A patch that mixes acidic, basic and oily side chains is awkward to bind. Polar groups that give up their water need new partners, neighboring charges call for opposite answers, and the hydrophobic parts need a cover of the right shape. That is the problem posed by a site of helices and loops on a FliG C-terminal domain-containing protein from Pseudomonadota.

The target sequence: KLAPLPENLVDVDDRSIQRLLQEVDSESLLIALKGAEQPLREKFLRNMSQRAADILRDDLANRGPVRLSQVENEQKAILLIVRRLAETGEMVIGSGEDTYV

The starting design, a 64-residue minibinder that meets the target with two helices: MLSEEEKEEIISALEEIRSSFARVSRELRRELIENDDDLSFDVQDLDFEFGSTVRKIIRAVEND

Computed backbone of the complex, before any changes:
């Protein structure tokens, strides 16, 4: 069972999000973010160029209803990219730097 | 005035063009990044612009 975009992506460092954005096309991101909560949307938008962010904000506001299955498919595609980037060390997910006392 | 069939044909073609452009853009960005070429950010911006424009055109065709 594939989960939607994890909310803990909000906590991932900005460099990792920027790397992810280079692998995701604009349509896939738009559809996936239609199903995301506002903090996650802002995380992605903050890590884009002002021009791209303005376009995406406008598209999110103006895009009509999207089928839930389509949203889920695009979120799954992005999650697979996240997993690949994490496996290659190009993206850091979660805290491998947490210190337990 | 476009018939429903003509609208469907144009919209399908536009969606195929958008999909192909997205694929090429992604491939090109990967090459540019591998070469430390900041043009990759310009290509990313173009992908967003093109996608948005194609969606606007599709809406215009649907409403014609």
């Amino acid at each position: 069972k594939l989960a939607p975009l994890p909310e803990n992506l909000v906590d991932v460092d900005d460099r990792s999000i920027q790397r992810l954005l280079q692998e995701v096309d604009s349509e896939s991101l738009l559809i996936a973010l239609k199903g995301a909560e506002q903090p996650l949307r802002e995380k992605f938008l903050r890590n884009m160029s002002q021009r791209a962010a303005d376009i995406l904000r406008d598209d999110l506001a103006n895009r009509g209803p999207v089928r839930l299955s389509q949203v889920e498919n695009e979120q799954k595609a992005i999650l697979l990219i996240v997993r690949r980037l994490a496996e290659t060390g190009e993206m850091v997910i979660g805290s491998g730097e947490d210190t337990y006392v | 005035m476009l018939s429903e069939e003509e609208k469907e044909e144009i919209i399908s073609a536009l969606e195929e063009i958008r999909s192909s452009f997205a694929r090429v853009s992604r491939e090109l960005r990967r090459e540019l990044i591998e070469n430390d070429d900041d043009l990759s950010f310009d290509v990313q911006d173009l992908d967003f612009e093109f996608g948005s424009t194609v969606r606007k055109i599709i809406r215009a065709v649907e409403n014609d």

Structures and outcomes here are computed rather than measured, with each change judged by how a model rates the predicted interface. Every variant is built on the baseline, the best design so far, and its mutations are dropped unless it does better.

The first variant combines R30K, S40T and D47N. The binder's Arg30 forms a salt bridge with target Glu23, its Ser40 grazes target Gln22, and its Asp47 hydrogen-bonds to the backbone of target Ser26. What follows for predicted binding is severe impairment. The model cannot place the binder reliably, so there are no new contacts to explain the loss.

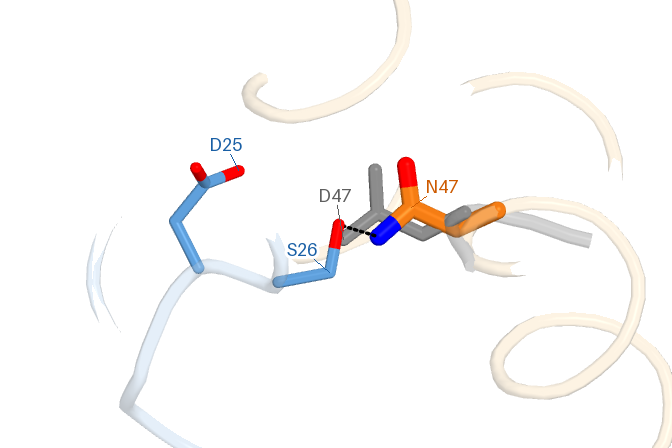
The D47N mutation, with the old side chain in gray, the new one in orange, and target Asp25 and Ser26 in blue. Throughout, dashed lines are the polar contacts of just the one model drawn; a bond that most other predictions lack is treated as absent in the text.

Next, Q44H replaces a glutamine on binder helix 2 that hydrogen-bonds to the backbone of target Leu21. Once it is introduced, the modelled interaction weakens. No dependable binding arrangement emerges. Histidine is stiffer than glutamine and may fit poorly in these particular surroundings.

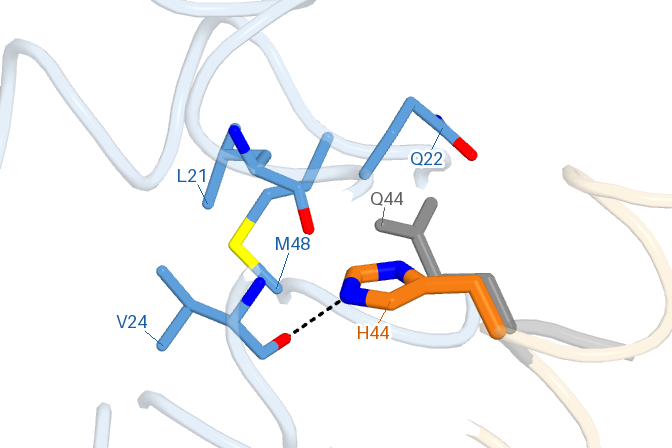
Q44H beside target Leu21, Gln22, Val24 and Met48.

R30K, F41W and D45E alter the binder's bridge to target Glu23, its faint contact with target Gln22, and an aspartate that hydrogen-bonds to target Ser49 and rests against Arg51. Given these mutations, the binder is expected to bind worse. Its Trp41 lies against target Gln18 and Gln22, and its Glu45 keeps the aspartate's contacts, but its Lys30 finds no lasting partner. The missing salt bridge is a plausible cause, though it is not tested alone.

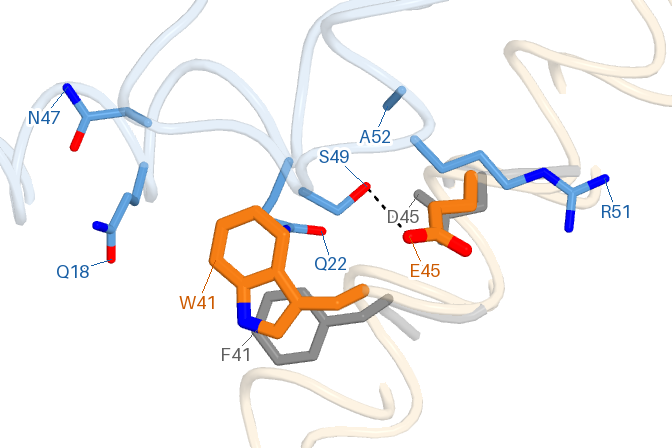
D45E and F41W with target Gln18, Gln22, Ser49 and Arg51.

Farther along helix 2 come E49D and S52L. Binder Glu49 pairs with target Arg51 and leans on target Ile55, while binder Ser52 hydrogen-bonds to target Asp59. Predicted binding drops steeply, and the binder's position becomes uncertain. Aspartate has less reach and a leucine side chain cannot hydrogen-bond, so either could be responsible.

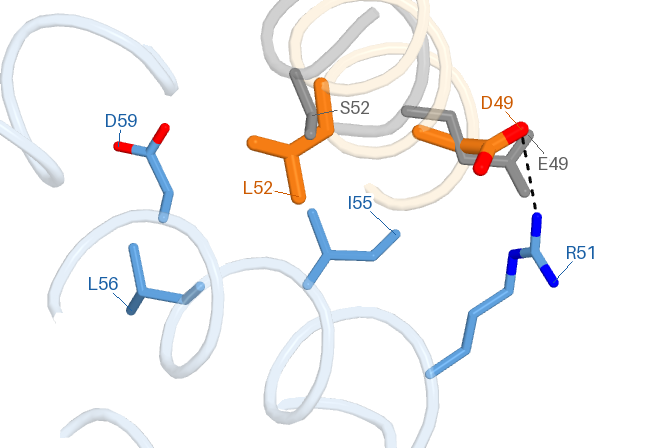
S52L and E49D near target Arg51, Ile55, Leu56 and Asp59.

The binder is then changed by D47E and F48Y. Its Asp47 holds the backbone of target Ser26, and its Phe48 nestles among target Ser26, Leu29, Met48, Ala52, Ile55 and Leu56. The predicted result is enhanced binding, and this becomes the baseline.

Binder Glu47 hydrogen-bonds to both the backbone and side chain of target Ser26 and touches target Asp25. Binder Tyr48 stays in the hydrophobic patch, although the binder's Arg29 loses a backbone bond to target Val24. Glutamate's extra length may improve the fit around the serine, but the two mutations cannot be credited separately.

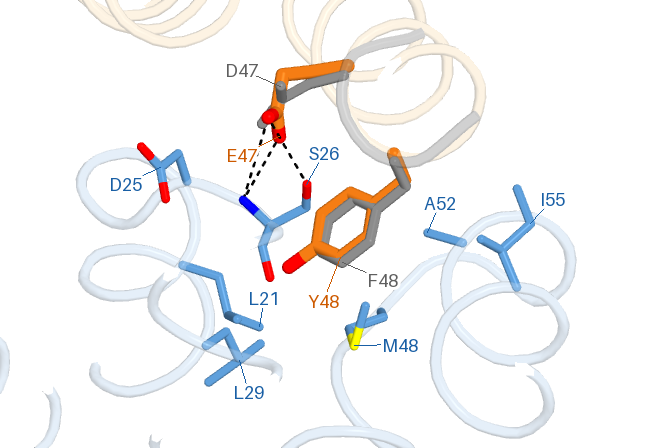
F48Y and D47E among target Asp25, Ser26, Leu29, Met48, Ala52 and Ile55.

On helix 1, R26E reverses the charge of an arginine that bridges to target Asp25 and lies along target Glu23. With it in place, the computed interaction weakens. Binder Glu26 now sits close to the equally negative Glu23 of the target, so attraction has probably given way to repulsion.

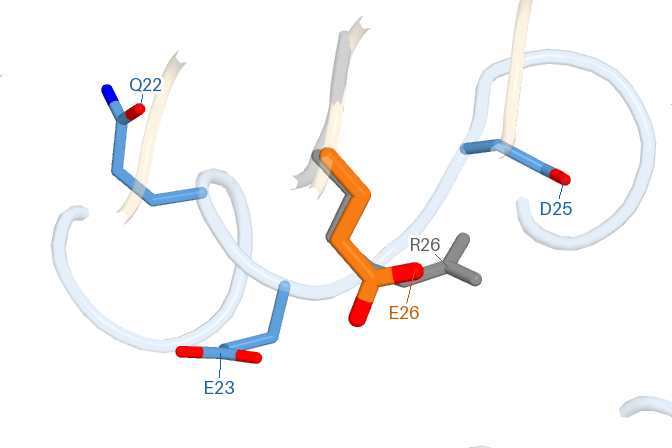
R26E with target Gln22, Glu23 and Asp25.

R30L, Q44G and S52E span both helices. The old residues supply, respectively, the salt bridge to target Glu23, hydrogen bonds to target Leu21 and Gln22, and a hydrogen bond to target Asp59. This variant is predicted to bind far worse, and the model settles on no clear placement. Leucine and glycine lack polar side chains, and glutamate would bring negative charge toward the target's Asp59, so all three may contribute.

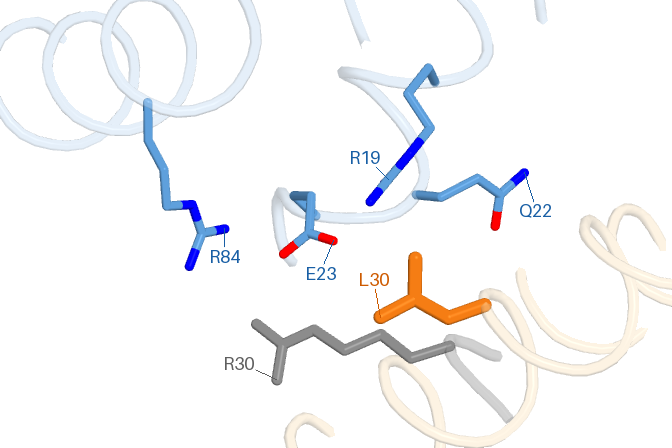
R30L near target Arg19, Gln22, Glu23 and Arg84.

Another variant brings F41W, G51S and R55N. Binder Phe41 and Gly51 only brush target Gln22 and Ser26, respectively. Binder Arg55 bridges to target Glu27 and Asp59 and touches Leu30, but lies near the target's positive Arg63. Predicted binding rises, and all three mutations join the baseline.

Binder Trp41 now rests on target Gln18, while binder Ser51 and Asn55 hydrogen-bond to target Ser26 and Glu27, respectively. Binder Glu47 slips off target Asp25. The added contacts and relief from like-charge repulsion may together outweigh the lost salt bridges.

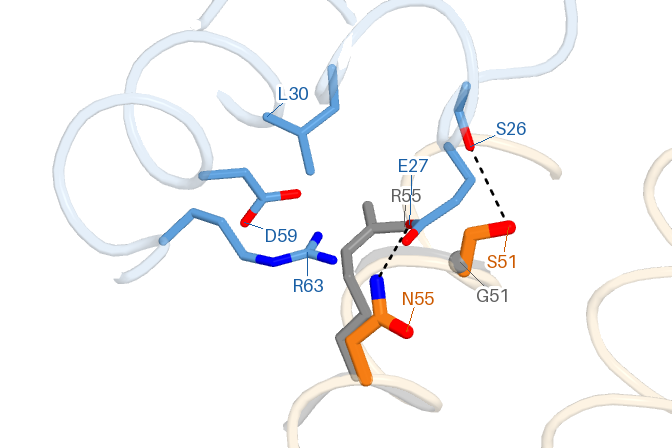
R55N and G51S with target Ser26, Glu27, Leu30, Asp59 and Arg63.

E47L, E49Q and S51N change the binder's Glu47 and Ser51, both hydrogen-bonded to target Ser26, and its Glu49, the partner of target Arg51. A large impairment of predicted binding follows. Binder Asn51 still bonds to the serine, but Leu47 merely touches it, and binder Gln49 rests on target Ile55 without a salt bridge. Helix 1 loses contacts with target Gln22 and Asp25 as helix 2 gains some around target Met48, suggesting that the binder shifts when these polar anchors go.

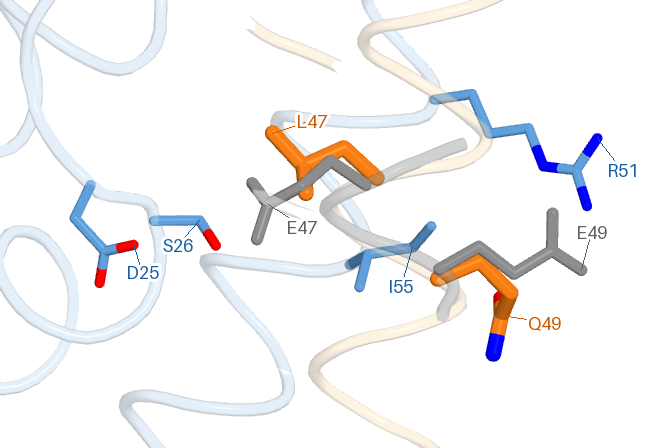
E47L and E49Q beside target Asp25, Ser26, Arg51 and Ile55.

A22L enlarges a helix 1 alanine that sits against Asp25 in a target loop. Once the leucine is introduced, the predicted interaction weakens. It touches the same aspartate, but binder Glu47 loses its hydrogen bond to the side chain of target Ser26. The added bulk may disturb a close fit.

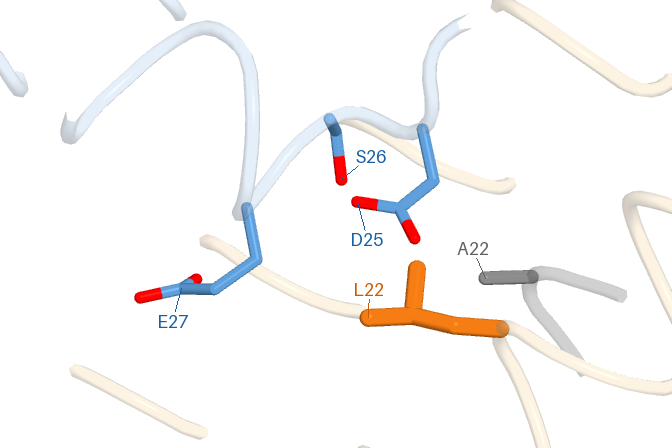
A22L next to target Asp25, Ser26 and Glu27.

R18N and W41F replace an arginine lying against target Glu27 and the tryptophan on target Gln18. Given this pair, the binder is expected to bind much worse. Its Asn18 has no stable contact, its Phe41 only skims target Gln22, and its Ser51 lets go of target Ser26. Both smaller side chains seem to lack the needed reach, though their shares of the loss are unknown.

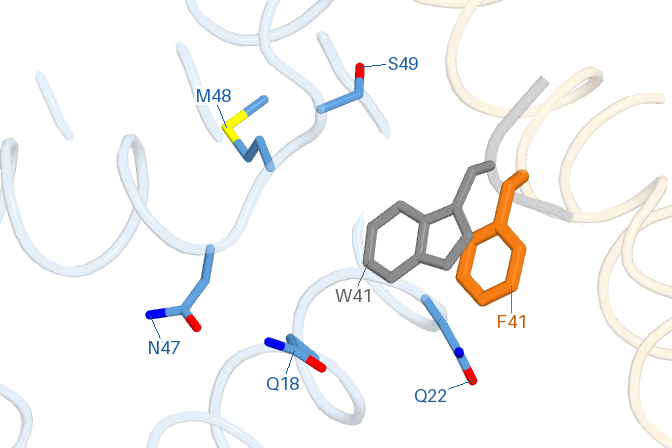
W41F with target Gln18, Gln22, Asn47, Met48 and Ser49.

R26S, S52D and N55D act on the binder's salt bridge to target Asp25 and its hydrogen bonds to target Asp59 and Glu27. Computed binding falls sharply, leaving no trustworthy geometry to inspect. Charge is a likely reason, since the variant removes a positive group and adds two negative ones opposite acidic residues.

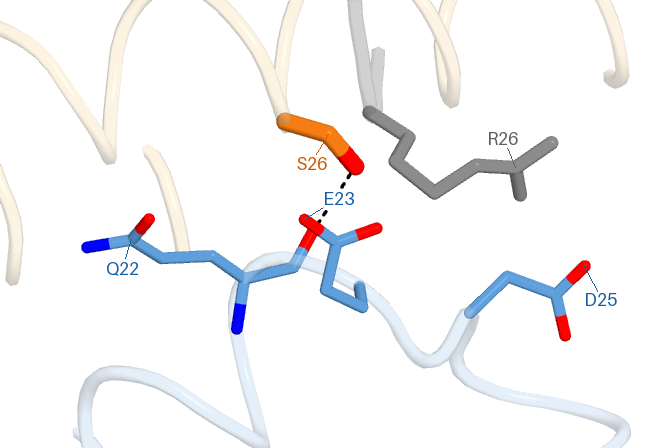
R26S near target Gln22, Glu23 and Asp25.

R26K and Y48W modify the arginine that meets target Glu23 and Asp25 and the tyrosine in the hydrophobic patch. The modelled consequence is impaired binding. Binder Lys26 keeps the bridge to target Asp25 but leaves Glu23, while binder Trp48 adds contact with target Leu29. Lost arginine packing or an oversized ring could be at fault; the contacts do not settle it.

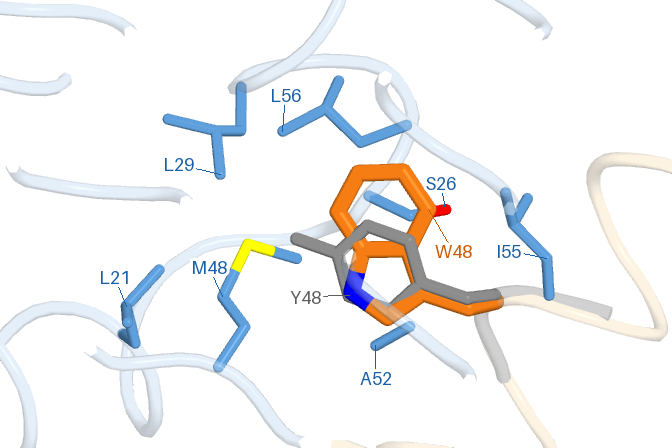
Y48W among target Ser26, Leu29, Met48, Ala52, Ile55 and Leu56.

R29L, R30Q and E49L come next. Binder Arg29 hydrogen-bonds to the backbone and side chain of target Gln22, while binder Arg30 and Glu49 pair with target Glu23 and Arg51. Once these mutations are made, the predicted interaction weakens. The binder's Leu29 and Leu49 lie against target Gln22 and Ile55, and its Gln30 has no consistent partner. Nonpolar contact apparently does not repay the lost polar bonds.

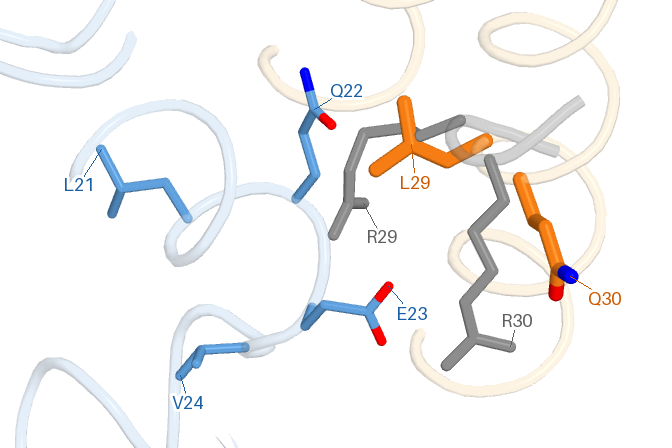
R29L and R30Q with target Leu21, Gln22, Glu23 and Val24.

R30H changes only the arginine that bridges to target Glu23, close to the target's own Arg84. With histidine there, the binder is predicted to bind worse. Its His30 keeps a hydrogen bond to the glutamate, but histidine is shorter and mostly neutral. The salt bridge seems worth having even with another positive charge nearby.

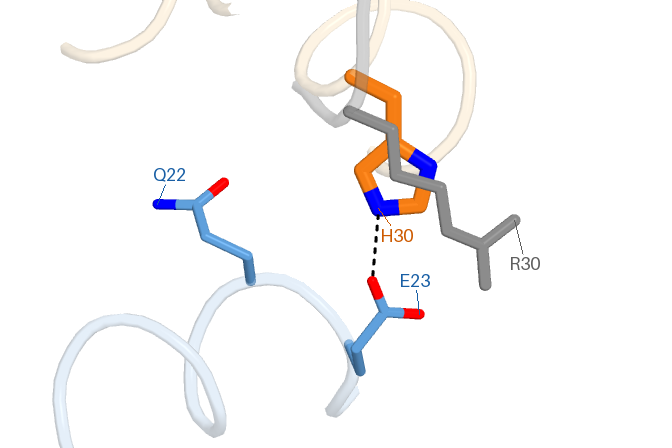
R30H beside target Gln22 and Glu23.

R30F and E47D alter that same arginine and the glutamate holding target Ser26. Predicted binding drops a long way. Binder Phe30 hardly reaches target Glu23, while binder Asp47 still hydrogen-bonds to the serine but sits near the negative Asp25 of the target. The lost salt bridge probably hurts, and the shorter acid may add to the cost.

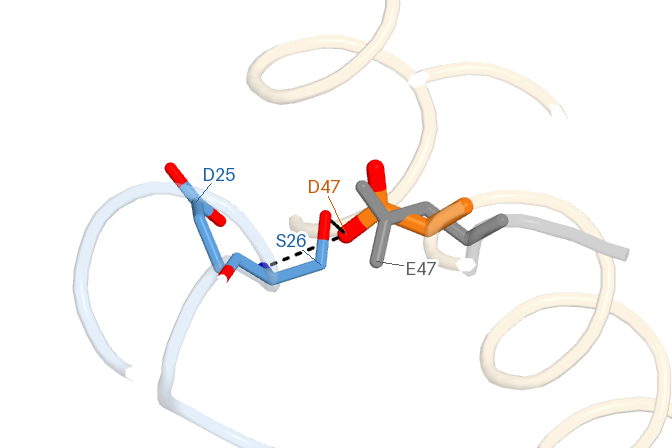
E47D with target Asp25 and Ser26.

The binder is next changed by R18A and R29I, at the arginines that rest on target Glu27 and hydrogen-bond to target Gln22. What follows is a major loss of predicted binding. Neither replacement stays in touch with the target, which suggests that helix 1 relies on long side chains to span the gap here.

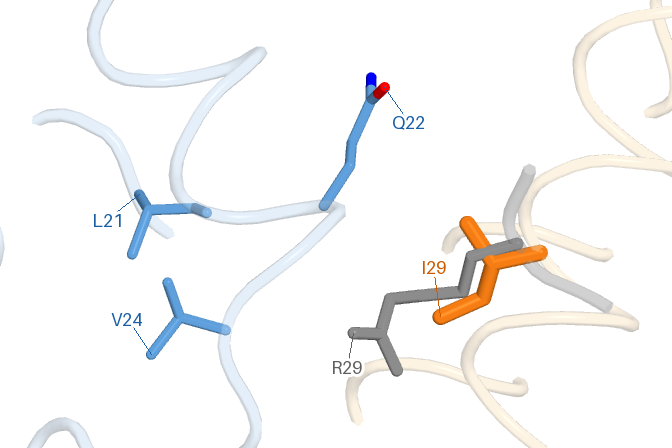
R29I near target Leu21, Gln22 and Val24.

I33A trims a helix 1 isoleucine that presses against target Gln22. After this change, the modelled interaction weakens. Binder Ala33 makes only glancing contact, so the larger side chain probably provides useful packing, even against a polar residue.

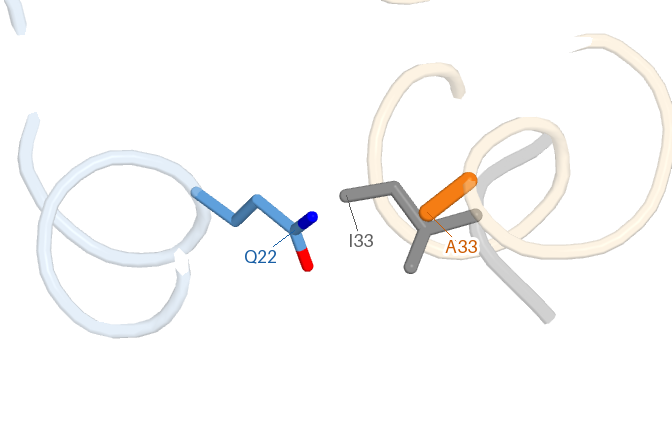
I33A next to target Gln22.

Q44H returns on the current baseline, where binder Gln44 only lightly touches target Leu21, Gln22 and Ser49. Given the histidine, the binder is predicted to bind better, and the mutation is kept. Its His44 hydrogen-bonds to the backbone of target Leu21, and its Ser40 gains a hydrogen bond to target Gln22.

The same mutation does harm in the starting design, where glutamine already makes that backbone bond. Nearby binder positions 41, 47 and 48 have since changed, so histidine may be restoring a contact that glutamine no longer makes well.

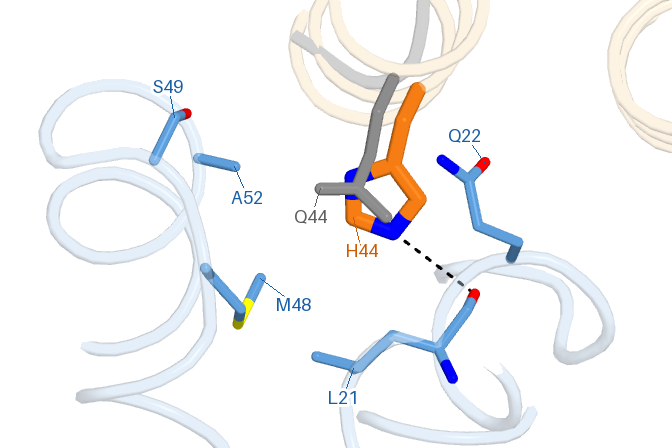
Q44H among target Leu21, Gln22, Met48, Ser49 and Ala52.

The best design overall carries F41W, Q44H, D47E, F48Y, G51S and R55N, and is predicted to bind far better than the start, with a confidently modelled interface.

Its sequence: MLSEEEKEEIISALEEIRSSFARVSRELRRELIENDDDLSWDVHDLEYEFSSTVNKIIRAVEND

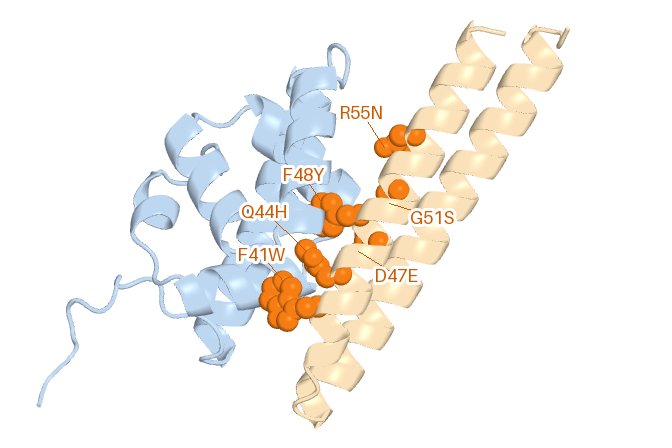
The final complex, with the target in pale blue, the binder in pale orange, and side chains that differ from the start as orange spheres.

On binder helix 1, the predictions favor long, positive side chains facing the target's acidic stretch from Gln22 to Glu27. Single mutations support arginine at binder positions 26 and 30, opposite target Asp25 and Glu23, while the case for arginine at 18 and 29 rests on combined changes. The same helix does best with a small alanine at 22 and a bulkier isoleucine at 33.

On helix 2, they favor an aromatic ring at 48, here tyrosine, over the target's Met48, Ala52, Ile55 and Leu56, with matched polar groups around it. Binder Glu47 and Ser51 hold target Ser26, Glu49 pairs with target Arg51, Ser52 meets target Asp59, and Asn55 meets target Glu27. Binder Trp41 covers target Gln18 and Gln22. These preferences all come from grouped mutations, whereas histidine at 44, bonded to the backbone of target Leu21, helps on its own but only in the later setting.

The predictions argue against placing acids opposite the target's Glu23, Glu27 or Asp59, swapping polar anchors for oily side chains, adding bulk at binder position 22, and shortening the residues that reach across from helix 1.